Our starting design is a 77-residue minibinder that rests its three strands and nearby loops against TabA, a toxin-antitoxin biofilm protein from Eubacteriales.

The target sequence is: MIFDKTSNLNLYASLIPHLDEILEFARTASQKPVGTYPYPGGRIMIQEGETSPLTEKDFESHKNYLDLQWILNGKEVMEYANVHDLTETVPYDPEKDIQFWKGTGCLMEVPADTFYLVYPEDAHKPCCHMNEKTAYRKIVVKIPV

The binder begins as: GKRMKFYVFYPPDDDDDDGNGQEKMLSVVTKNPRVERRIKALYEEYKRTGDPRLVRRIKRIAKADPKNTKVILHPYT

Co-folded model of the target and the binder:
């Protein structure tokens, strides 16, 4: 799992195919409507909403994609753990490429201009808050394994 | 206890809630065995068919029992 400022994204270019196209997309992303957009590496989603309490969310993981999640506005809390340290609660769904887990991990506050990159073993609980609900707008890039 | 949790995928264009055109997941947690049985049957059919009308029925059944059943809407990332 990688957690860093988006100004450092070029340090990870060998891990992120078509990073230049992602960066170009992000340059105007604050002006784009919510939705799913193509790019040469797959798809980019623009999402927005309000966070949920940590206790209402389970960890999720994906087998076929890495997720690059880039906060454009607002913030979220994300909880991270390796799937091997967690207990499965919902079996893997191959059509939706998702599995769910319960347990405890490391809490990370993810403000604007910050990203995280999660691999298949990186379970994550995105879009949470610890104390008070926050709004967010973010880019989610699905990068094929 | 038996608490069953389901994750059901929500179509982007559903006007009945706060989906706002984004793909969402619906989680349902219930203490009511009748609600559990009804939602489990609909969920199994949803997994086979992908029919979004089944998601709306699951949500309606769950919201009709707020004392024992909790519905949570999640972004699908």
């Amino acid at each position: 799992m990688i957690f860093d400022k988006t100004s450092n994204l070029n340090l990870y270019a060998s891990l992120i195919p078509h990073l230049d196209e992602i960066l170009e997309f992000a340059r105007t992303a604050s002006q784009k409507p919510v939705g799913t957009y193509p790019y040469p590496g797959g798809r980019i989603m623009i999402q927005e909403g309000e966070t949920s309490p940590l206790t209402e969310k389970d960890f999720e993981s994906h087998k076929n994609y890495l997720d690059l999640q880039w906060i454009l506005n607002g913030k979220e809390v994300m909880e991270y753990a390796n799937v091997h340290d967690l207990t499965e609660t919902v079996p893997y769904d191959p059509e939706k490429d998702i599995q769910f887990w319960k347990g405890t991990g490391c809490l990370m506050e993810v403000p604007a201009d910050t990203f995280y990159l999660v691999y298949p073993e990186d379970a994550h609980k995105p879009c949470c808050h610890m104390n008070e609900k926050t709004a967010y707008r973010k880019i989610v890039v699905k990068i094929p394994v | 206890g038996k608490r069953m949790k389901f994750y059901v995928f929500y179509p982007p264009d559903d006007d009945d809630d706060d989906g706002n055109g984004q793909e969402k997941m619906l989680s349902v947690v219930t203490k009511n065995p009748r609600v559990e049985r009804r939602i489990k049957a609909l969920y199994e059919e949803y997994k086979r068919t992908g029919d979004p009308r089944l998601v709306r029925r699951i949500k309606r059944i769950a919201k009709a029992d707020p004392k024992n059943t909790k519905v949570i809407l999640h972004p699908y990332t």

Every structure here is a model, and each rise or fall in binding is a computational prediction that no measurement has confirmed.

On the binder's first strand, Lys5 forms a salt bridge with target Asp58, Tyr7 lies against target Asp58 and Phe100, and Phe9 meets target Lys96 and Ile98. Met25, on the second strand, covers target Ile98 and Phe100. The third strand sets Lys70 and Ile72 against target Glu56, and His74 against target Lys57. Loop residues Gln22, Tyr76 and Thr77 add both packing and hydrogen bonds. Each variant mutates the reference, meaning the best binder so far.

We begin with Met25Arg+Leu73Phe, and computed binding goes down sharply. Met25 lay on target Ile98 and Phe100, while Leu73, on the third strand, had no stable contact. The variant cannot be placed reliably on the target. A charged arginine plausibly suits that greasy patch poorly, though a bulkier residue at 73 could also disturb the fold.

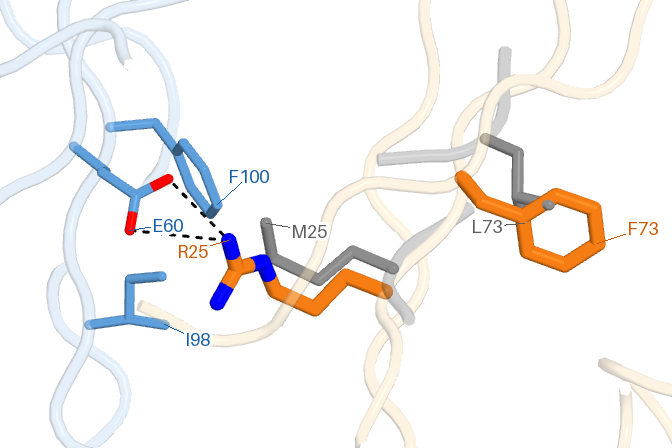
Met25Arg+Leu73Phe near target Glu60, Ile98 and Phe100, with old side chains in gray, new ones in orange and target residues in blue. Only one of the repeated predictions is pictured each time, with dashes for its possible hydrogen bonds; the text counts only contacts that most of the models share.

Tyr76Ala is inferior by the score. Alanine keeps the backbone hydrogen bond to target Gln47, but gives up the tyrosine's packing against target Lys96 and its hydrogen bond to that residue's backbone. With only one mutation involved, we can infer that this side chain contributes to the interface.

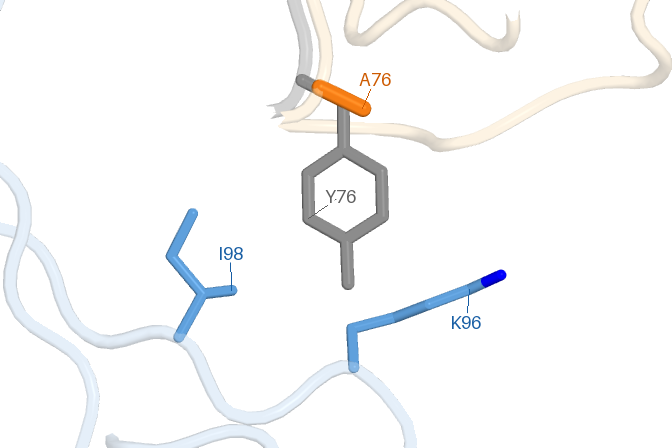
Tyr76Ala beside target Lys96 and Ile98.

With Lys5Tyr+Met25Lys, computed binding goes down. No dependable binding mode emerges, so we can reason only from the old contacts. Tyrosine cannot replace the salt bridge from Lys5 to target Asp58, and lysine again brings charge to the hydrophobic patch under Met25. Either could be responsible.

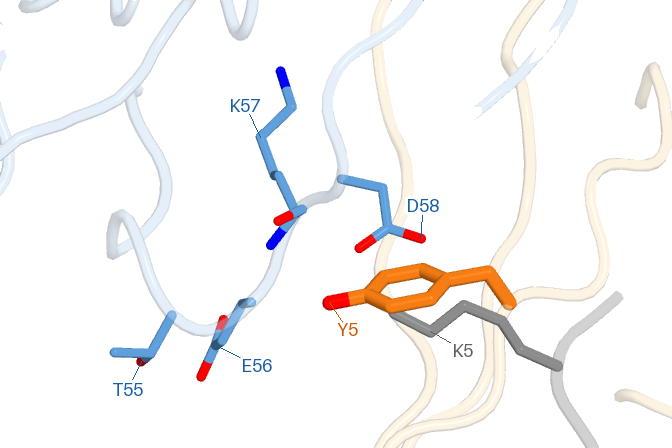
Lys5Tyr with target Thr55, Glu56, Lys57 and Asp58.

Tyr7Phe+Asp65Gly also lowers computed binding, and leaves the binder's position uncertain. Phenylalanine preserves the ring that met target Asp58 and Phe100, but lacks a hydroxyl to offer the aspartate. Asp65 had no regular target partner, yet glycine could loosen its loop, so we cannot single out the hydroxyl.

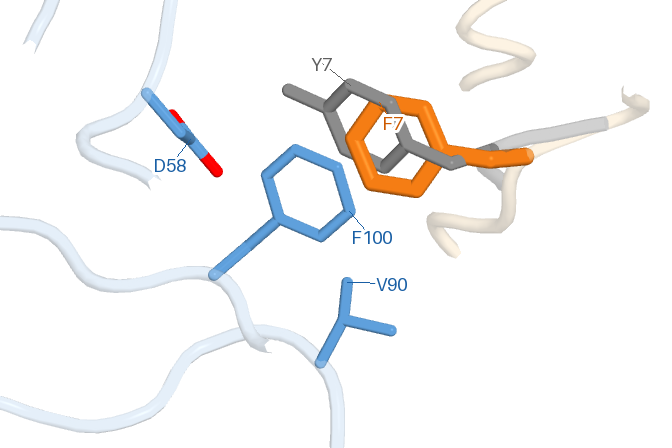
Tyr7Phe among target Asp58, Val90 and Phe100.

Phe9Glu+Gln22Ser comes out inferior by the score. Phe9 rested on target Lys96 and Ile98, while Gln22 lay against target Val34 and Gln47 and hydrogen-bonded to the backbone of target Glu48. The new complex is too uncertain to read. Glutamate removes a broad nonpolar face and serine has less reach, so both sites may suffer.

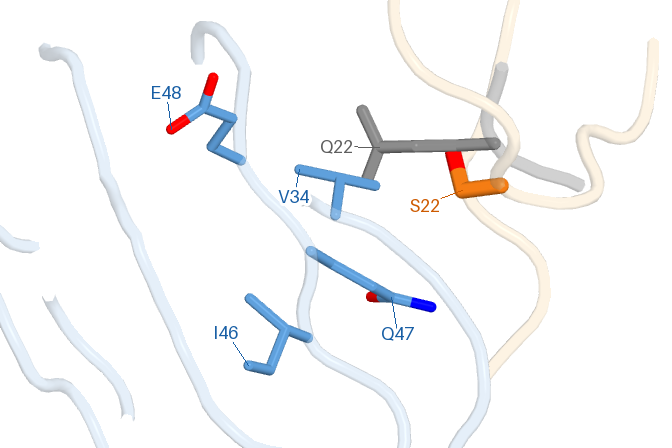
Gln22Ser near target Val34, Ile46, Gln47 and Glu48.

For Gln22Lys+Ile72Asn, computed binding falls steeply. Lysine replaces the neutral amide that bonded to the target's Glu48 backbone, and asparagine puts a polar, poorer strand former where Ile72 leaned on target Glu56. Without a trustworthy model of the complex, these remain possible explanations.

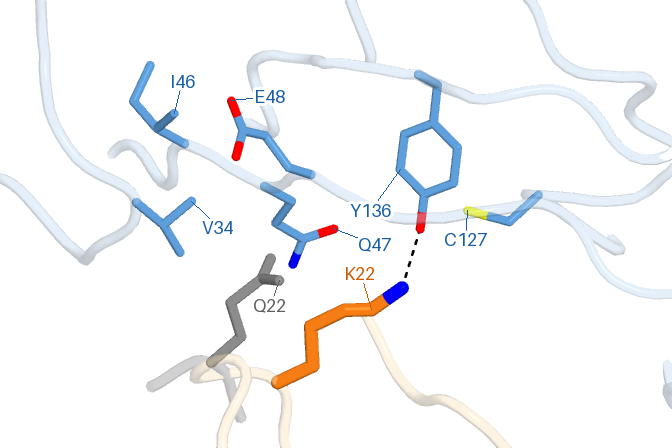
Gln22Lys with target Val34, Ile46, Gln47, Glu48, Cys127 and Tyr136.

Asn20His+Tyr76Gln is far inferior by the score, and again has no well-defined placement. Loop residue Asn20 only grazed target Val34 and Glu48, whereas Tyr76 was closely engaged with target Lys96. Losing the ring probably hurts, as the alanine variant suggests, but the histidine may add to the damage.

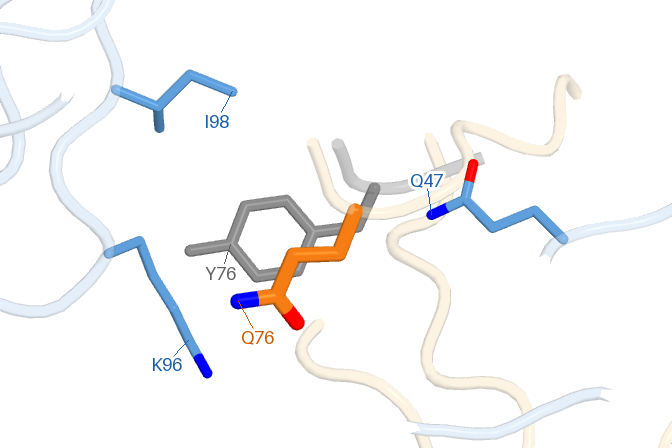
Tyr76Gln beside target Gln47, Lys96 and Ile98.

With Asp14Pro+Ile72Met, computed binding goes up. Methionine lies against target Glu56 as isoleucine did, position 14 stays clear of the target, and binder His74 actually loses its contact with target Lys57. Proline may stiffen its acidic loop, or the flexible methionine may fit better along the glutamate, but the contacts do not decide it. This variant becomes the reference.

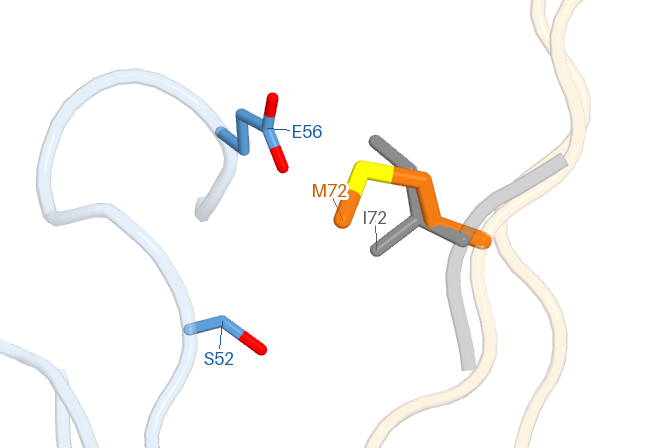
Ile72Met near target Ser52 and Glu56.

Lys24Leu sends computed binding down. Neither residue at this second-strand position holds a contact with the target, so the effect looks indirect. Binder Thr77 gains a backbone hydrogen bond to target His62, but three interactions present in the reference disappear: the hydrogen bond from Tyr7 to target Asp58, and the packing of Phe9 on target Phe100 and Pro75 on target Cys127.

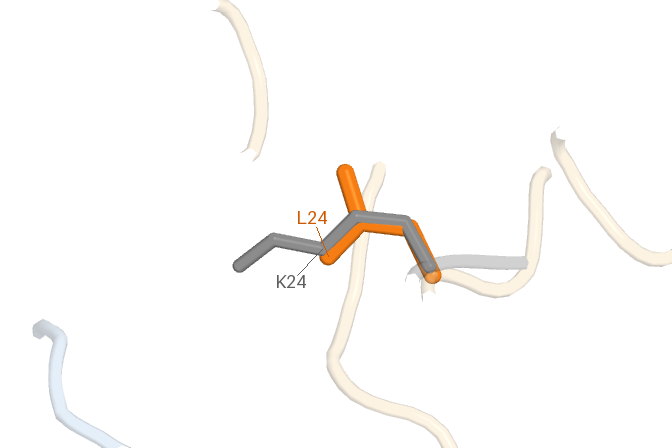
Lys24Leu, with no target residue near enough to draw.

Phe9Leu+Gln22Tyr proves much inferior by the score. Tyrosine reproduces the glutamine's contacts with target Val34, Gln47 and Glu48, whereas leucine keeps only target Lys96 and misses Ile98 and Phe100. Binder Pro75 and Tyr76 lose packing as well, and gains elsewhere, including a salt bridge from binder Glu23 to target Arg43, do not compensate. The missing ring at 9 is the likelier cause, though it is not isolated here.

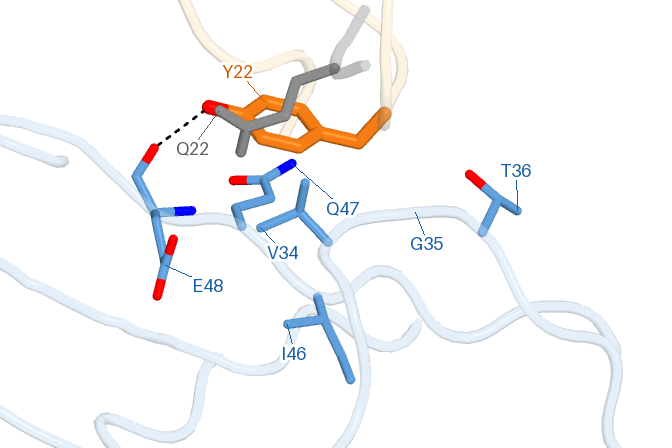
Gln22Tyr with target Val34, Gly35, Thr36, Ile46, Gln47 and Glu48.

Val29Asp+Glu36Ala is superior by the score. These positions, on the second strand and first helix, make no lasting target contact before or after. Elsewhere, binder Lys5 now leans on target Val90, and binder Asn20 hydrogen-bonds to the backbone of target Glu48. A small adjustment in how the binder sits could explain this, though we cannot credit either mutation alone. Both join the reference.

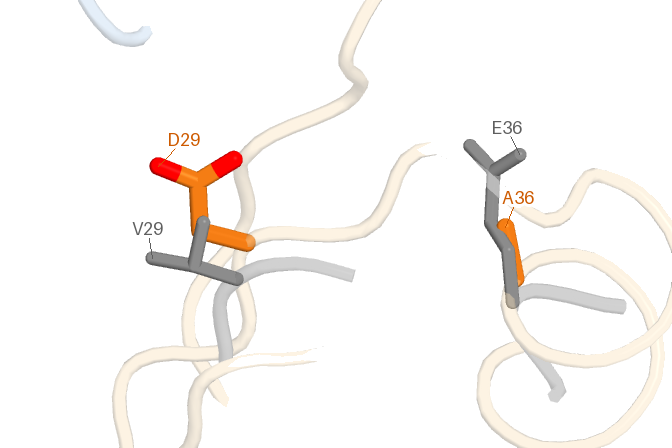
Val29Asp+Glu36Ala, with no target residue within drawing range.

Computed binding drops heavily with Pro75Val+Tyr76Ala. Pro75, on the third strand, sat against target Cys127, but valine only brushes target Glu60. Alanine loses the tyrosine's hydrogen bonds to target Gln47 and Lys96 and its packing on Lys96 and Ile98. The contacts just gained by binder Lys5 and Asn20 vanish too. Tyr76Ala alone cost less in the starting design, which hints that proline helps position this end of the chain.

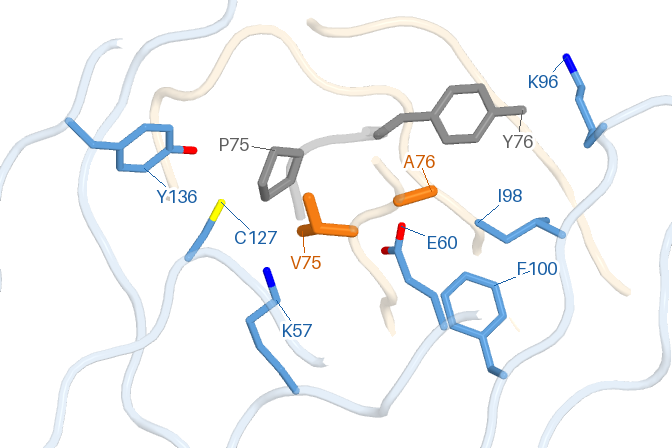
Pro75Val+Tyr76Ala amid target Lys57, Glu60, Lys96, Ile98, Phe100, Cys127 and Tyr136.

Pro11Ile makes computed binding go up. Neither side chain at this loop position engages the target, and the binder even loses Phe9's packing on target Phe100 and Asn20's bond to the target's Glu48 backbone. The contacts therefore do not explain the gain, although removing proline might relax the backbone after the first strand. We carry Ile11 into the reference.

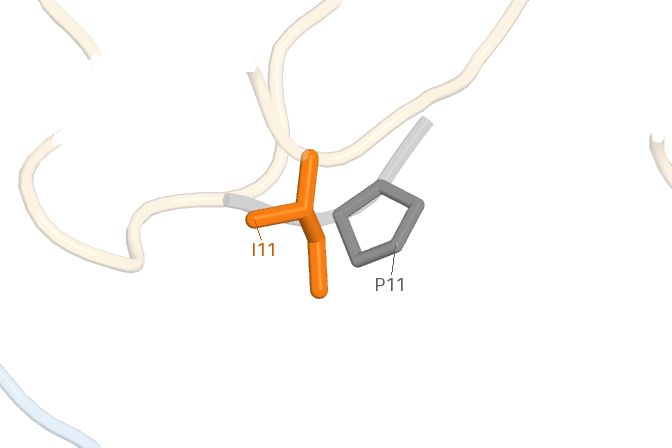
Pro11Ile, with no target residue close enough to show.

Phe9Asn is greatly inferior by the score. Asparagine still reaches target Lys96 but no longer Ile98. Binder Tyr76 also loses its packing on target Lys96, and Thr77 its packing on target Val140. This single mutation suggests that a large ring at 9 both covers the target and supports the binder's tail.

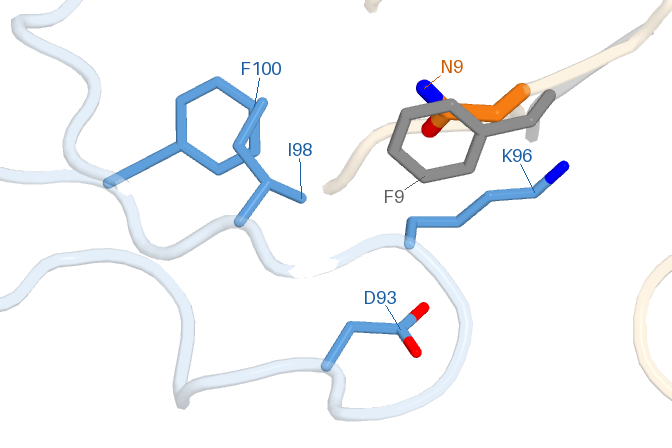
Phe9Asn near target Asp93, Lys96, Ile98 and Phe100.

With Gln22Ile+Thr77Tyr, computed binding goes down a long way. Isoleucine cannot make Gln22's side-chain hydrogen bond and merely skims target Val34. Thr77 had packed against target Val140 and hydrogen-bonded to target Gln69 and Lys142, whereas tyrosine lies on target Ile98 instead. The whole binder shifts, losing among other contacts the salt bridge from its Lys47 to target Glu95. Tyrosine may be too bulky for the threonine's site, but both positions have lost their hold.

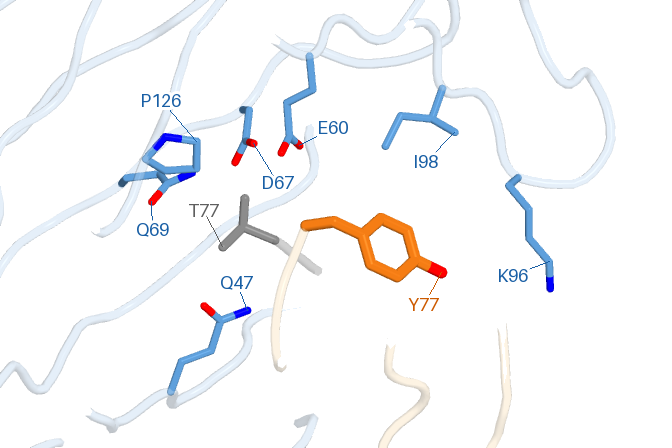
Thr77Tyr with target Gln47, Glu60, Asp67, Gln69, Lys96, Ile98 and Pro126.

Phe9Tyr+Met72Phe leaves computed binding about level. Tyr9 keeps target Lys96 but not Ile98, and Phe72 takes over the packing on target Glu56. Binder His74 gains packing and a hydrogen bond with that glutamate, while binder Lys47 loses its salt bridge and Thr77 loses target Gln69 and Val140. Since leucine and asparagine at 9 also lost Ile98, in variants that fared far worse, the ring seems to matter more than that particular contact. The reference stands.

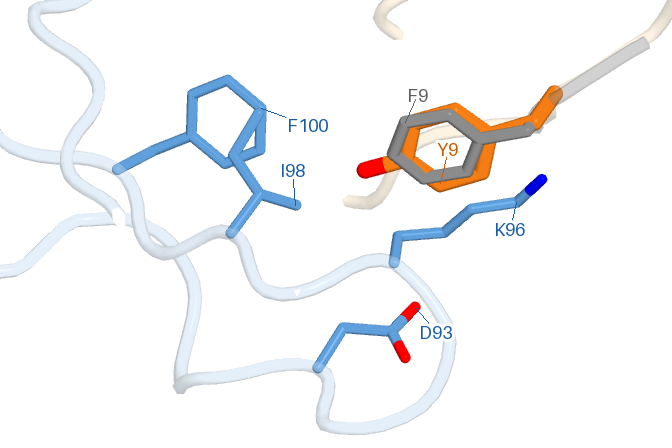
Phe9Tyr beside target Asp93, Lys96, Ile98 and Phe100.

Met72Phe alone is essentially tied with the reference by the score. The ring again lies on target Glu56, binder His74 makes the same new contacts, and Phe9 regains target Phe100. Against that, binder Lys47 parts from target Glu95 and Thr77 from target Val140. The gains and losses appear to cancel, and the similar result suggests that Phe9Tyr was roughly neutral. We keep Met72.

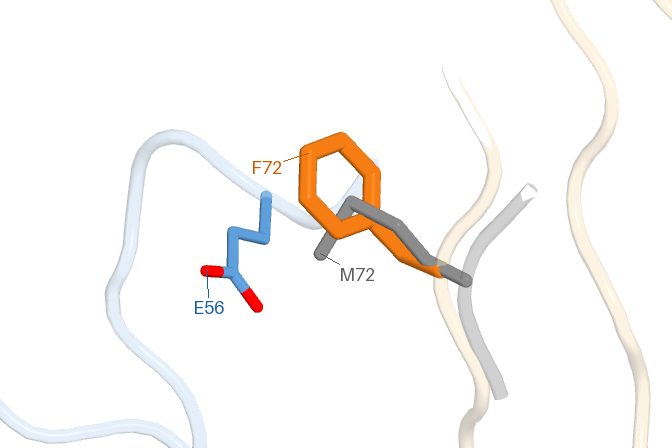
Met72Phe next to target Glu56.

The best design overall thus carries Pro11Ile+Asp14Pro+Val29Asp+Glu36Ala+Ile72Met. Its computed binding is far above the starting design's, and its interface is predicted with confidence.

Its sequence is: GKRMKFYVFYIPDPDDDDGNGQEKMLSVDTKNPRVARRIKALYEEYKRTGDPRLVRRIKRIAKADPKNTKVMLHPYT

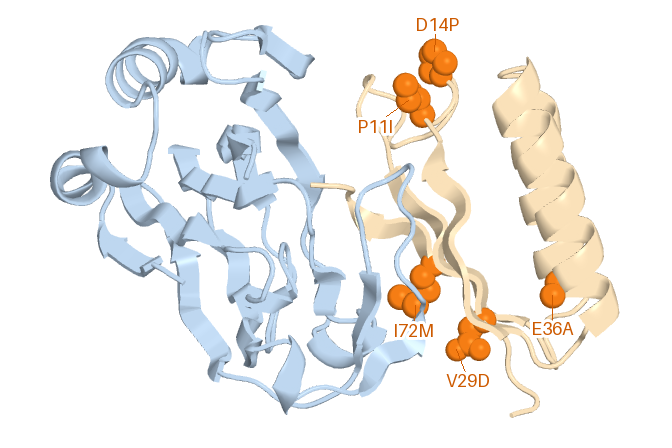
The final complex, with the target pale blue, the binder pale orange and the side chains that differ from the start as orange spheres.

So what does TabA want? The predictions favor an aromatic ring at binder position 9, phenylalanine or tyrosine, against target Lys96, and a tyrosine at 76 that both packs there and bonds to the target backbone. These have the clearest support, since a single mutation to a smaller residue lowers computed binding at each. Position 72 accepts a sizeable nonpolar side chain, methionine or phenylalanine, along target Glu56.

With less certainty, because they changed only in pairs, the predictions favor Lys5 and Tyr7 at target Asp58 and Val90, hydrophobic Met25 on target Phe100, and Pro75 on target Cys127. They also favor a hydrogen-bonding Gln22 reaching target Glu48, and a small, polar Thr77 among target Gln69, Val140 and Lys142. Salt bridges from binder Glu23 to target Lys96 and from binder Lys47 to target Glu95 round out the modelled interface.

The changes to avoid, by these predictions, are losing the rings at 9 or 76 and, more tentatively, putting charge at 25 or bulk at 77. Positions outside the interface count too: leucine at 24 is disfavored, while four of the five retained mutations make no steady contact with the target at all.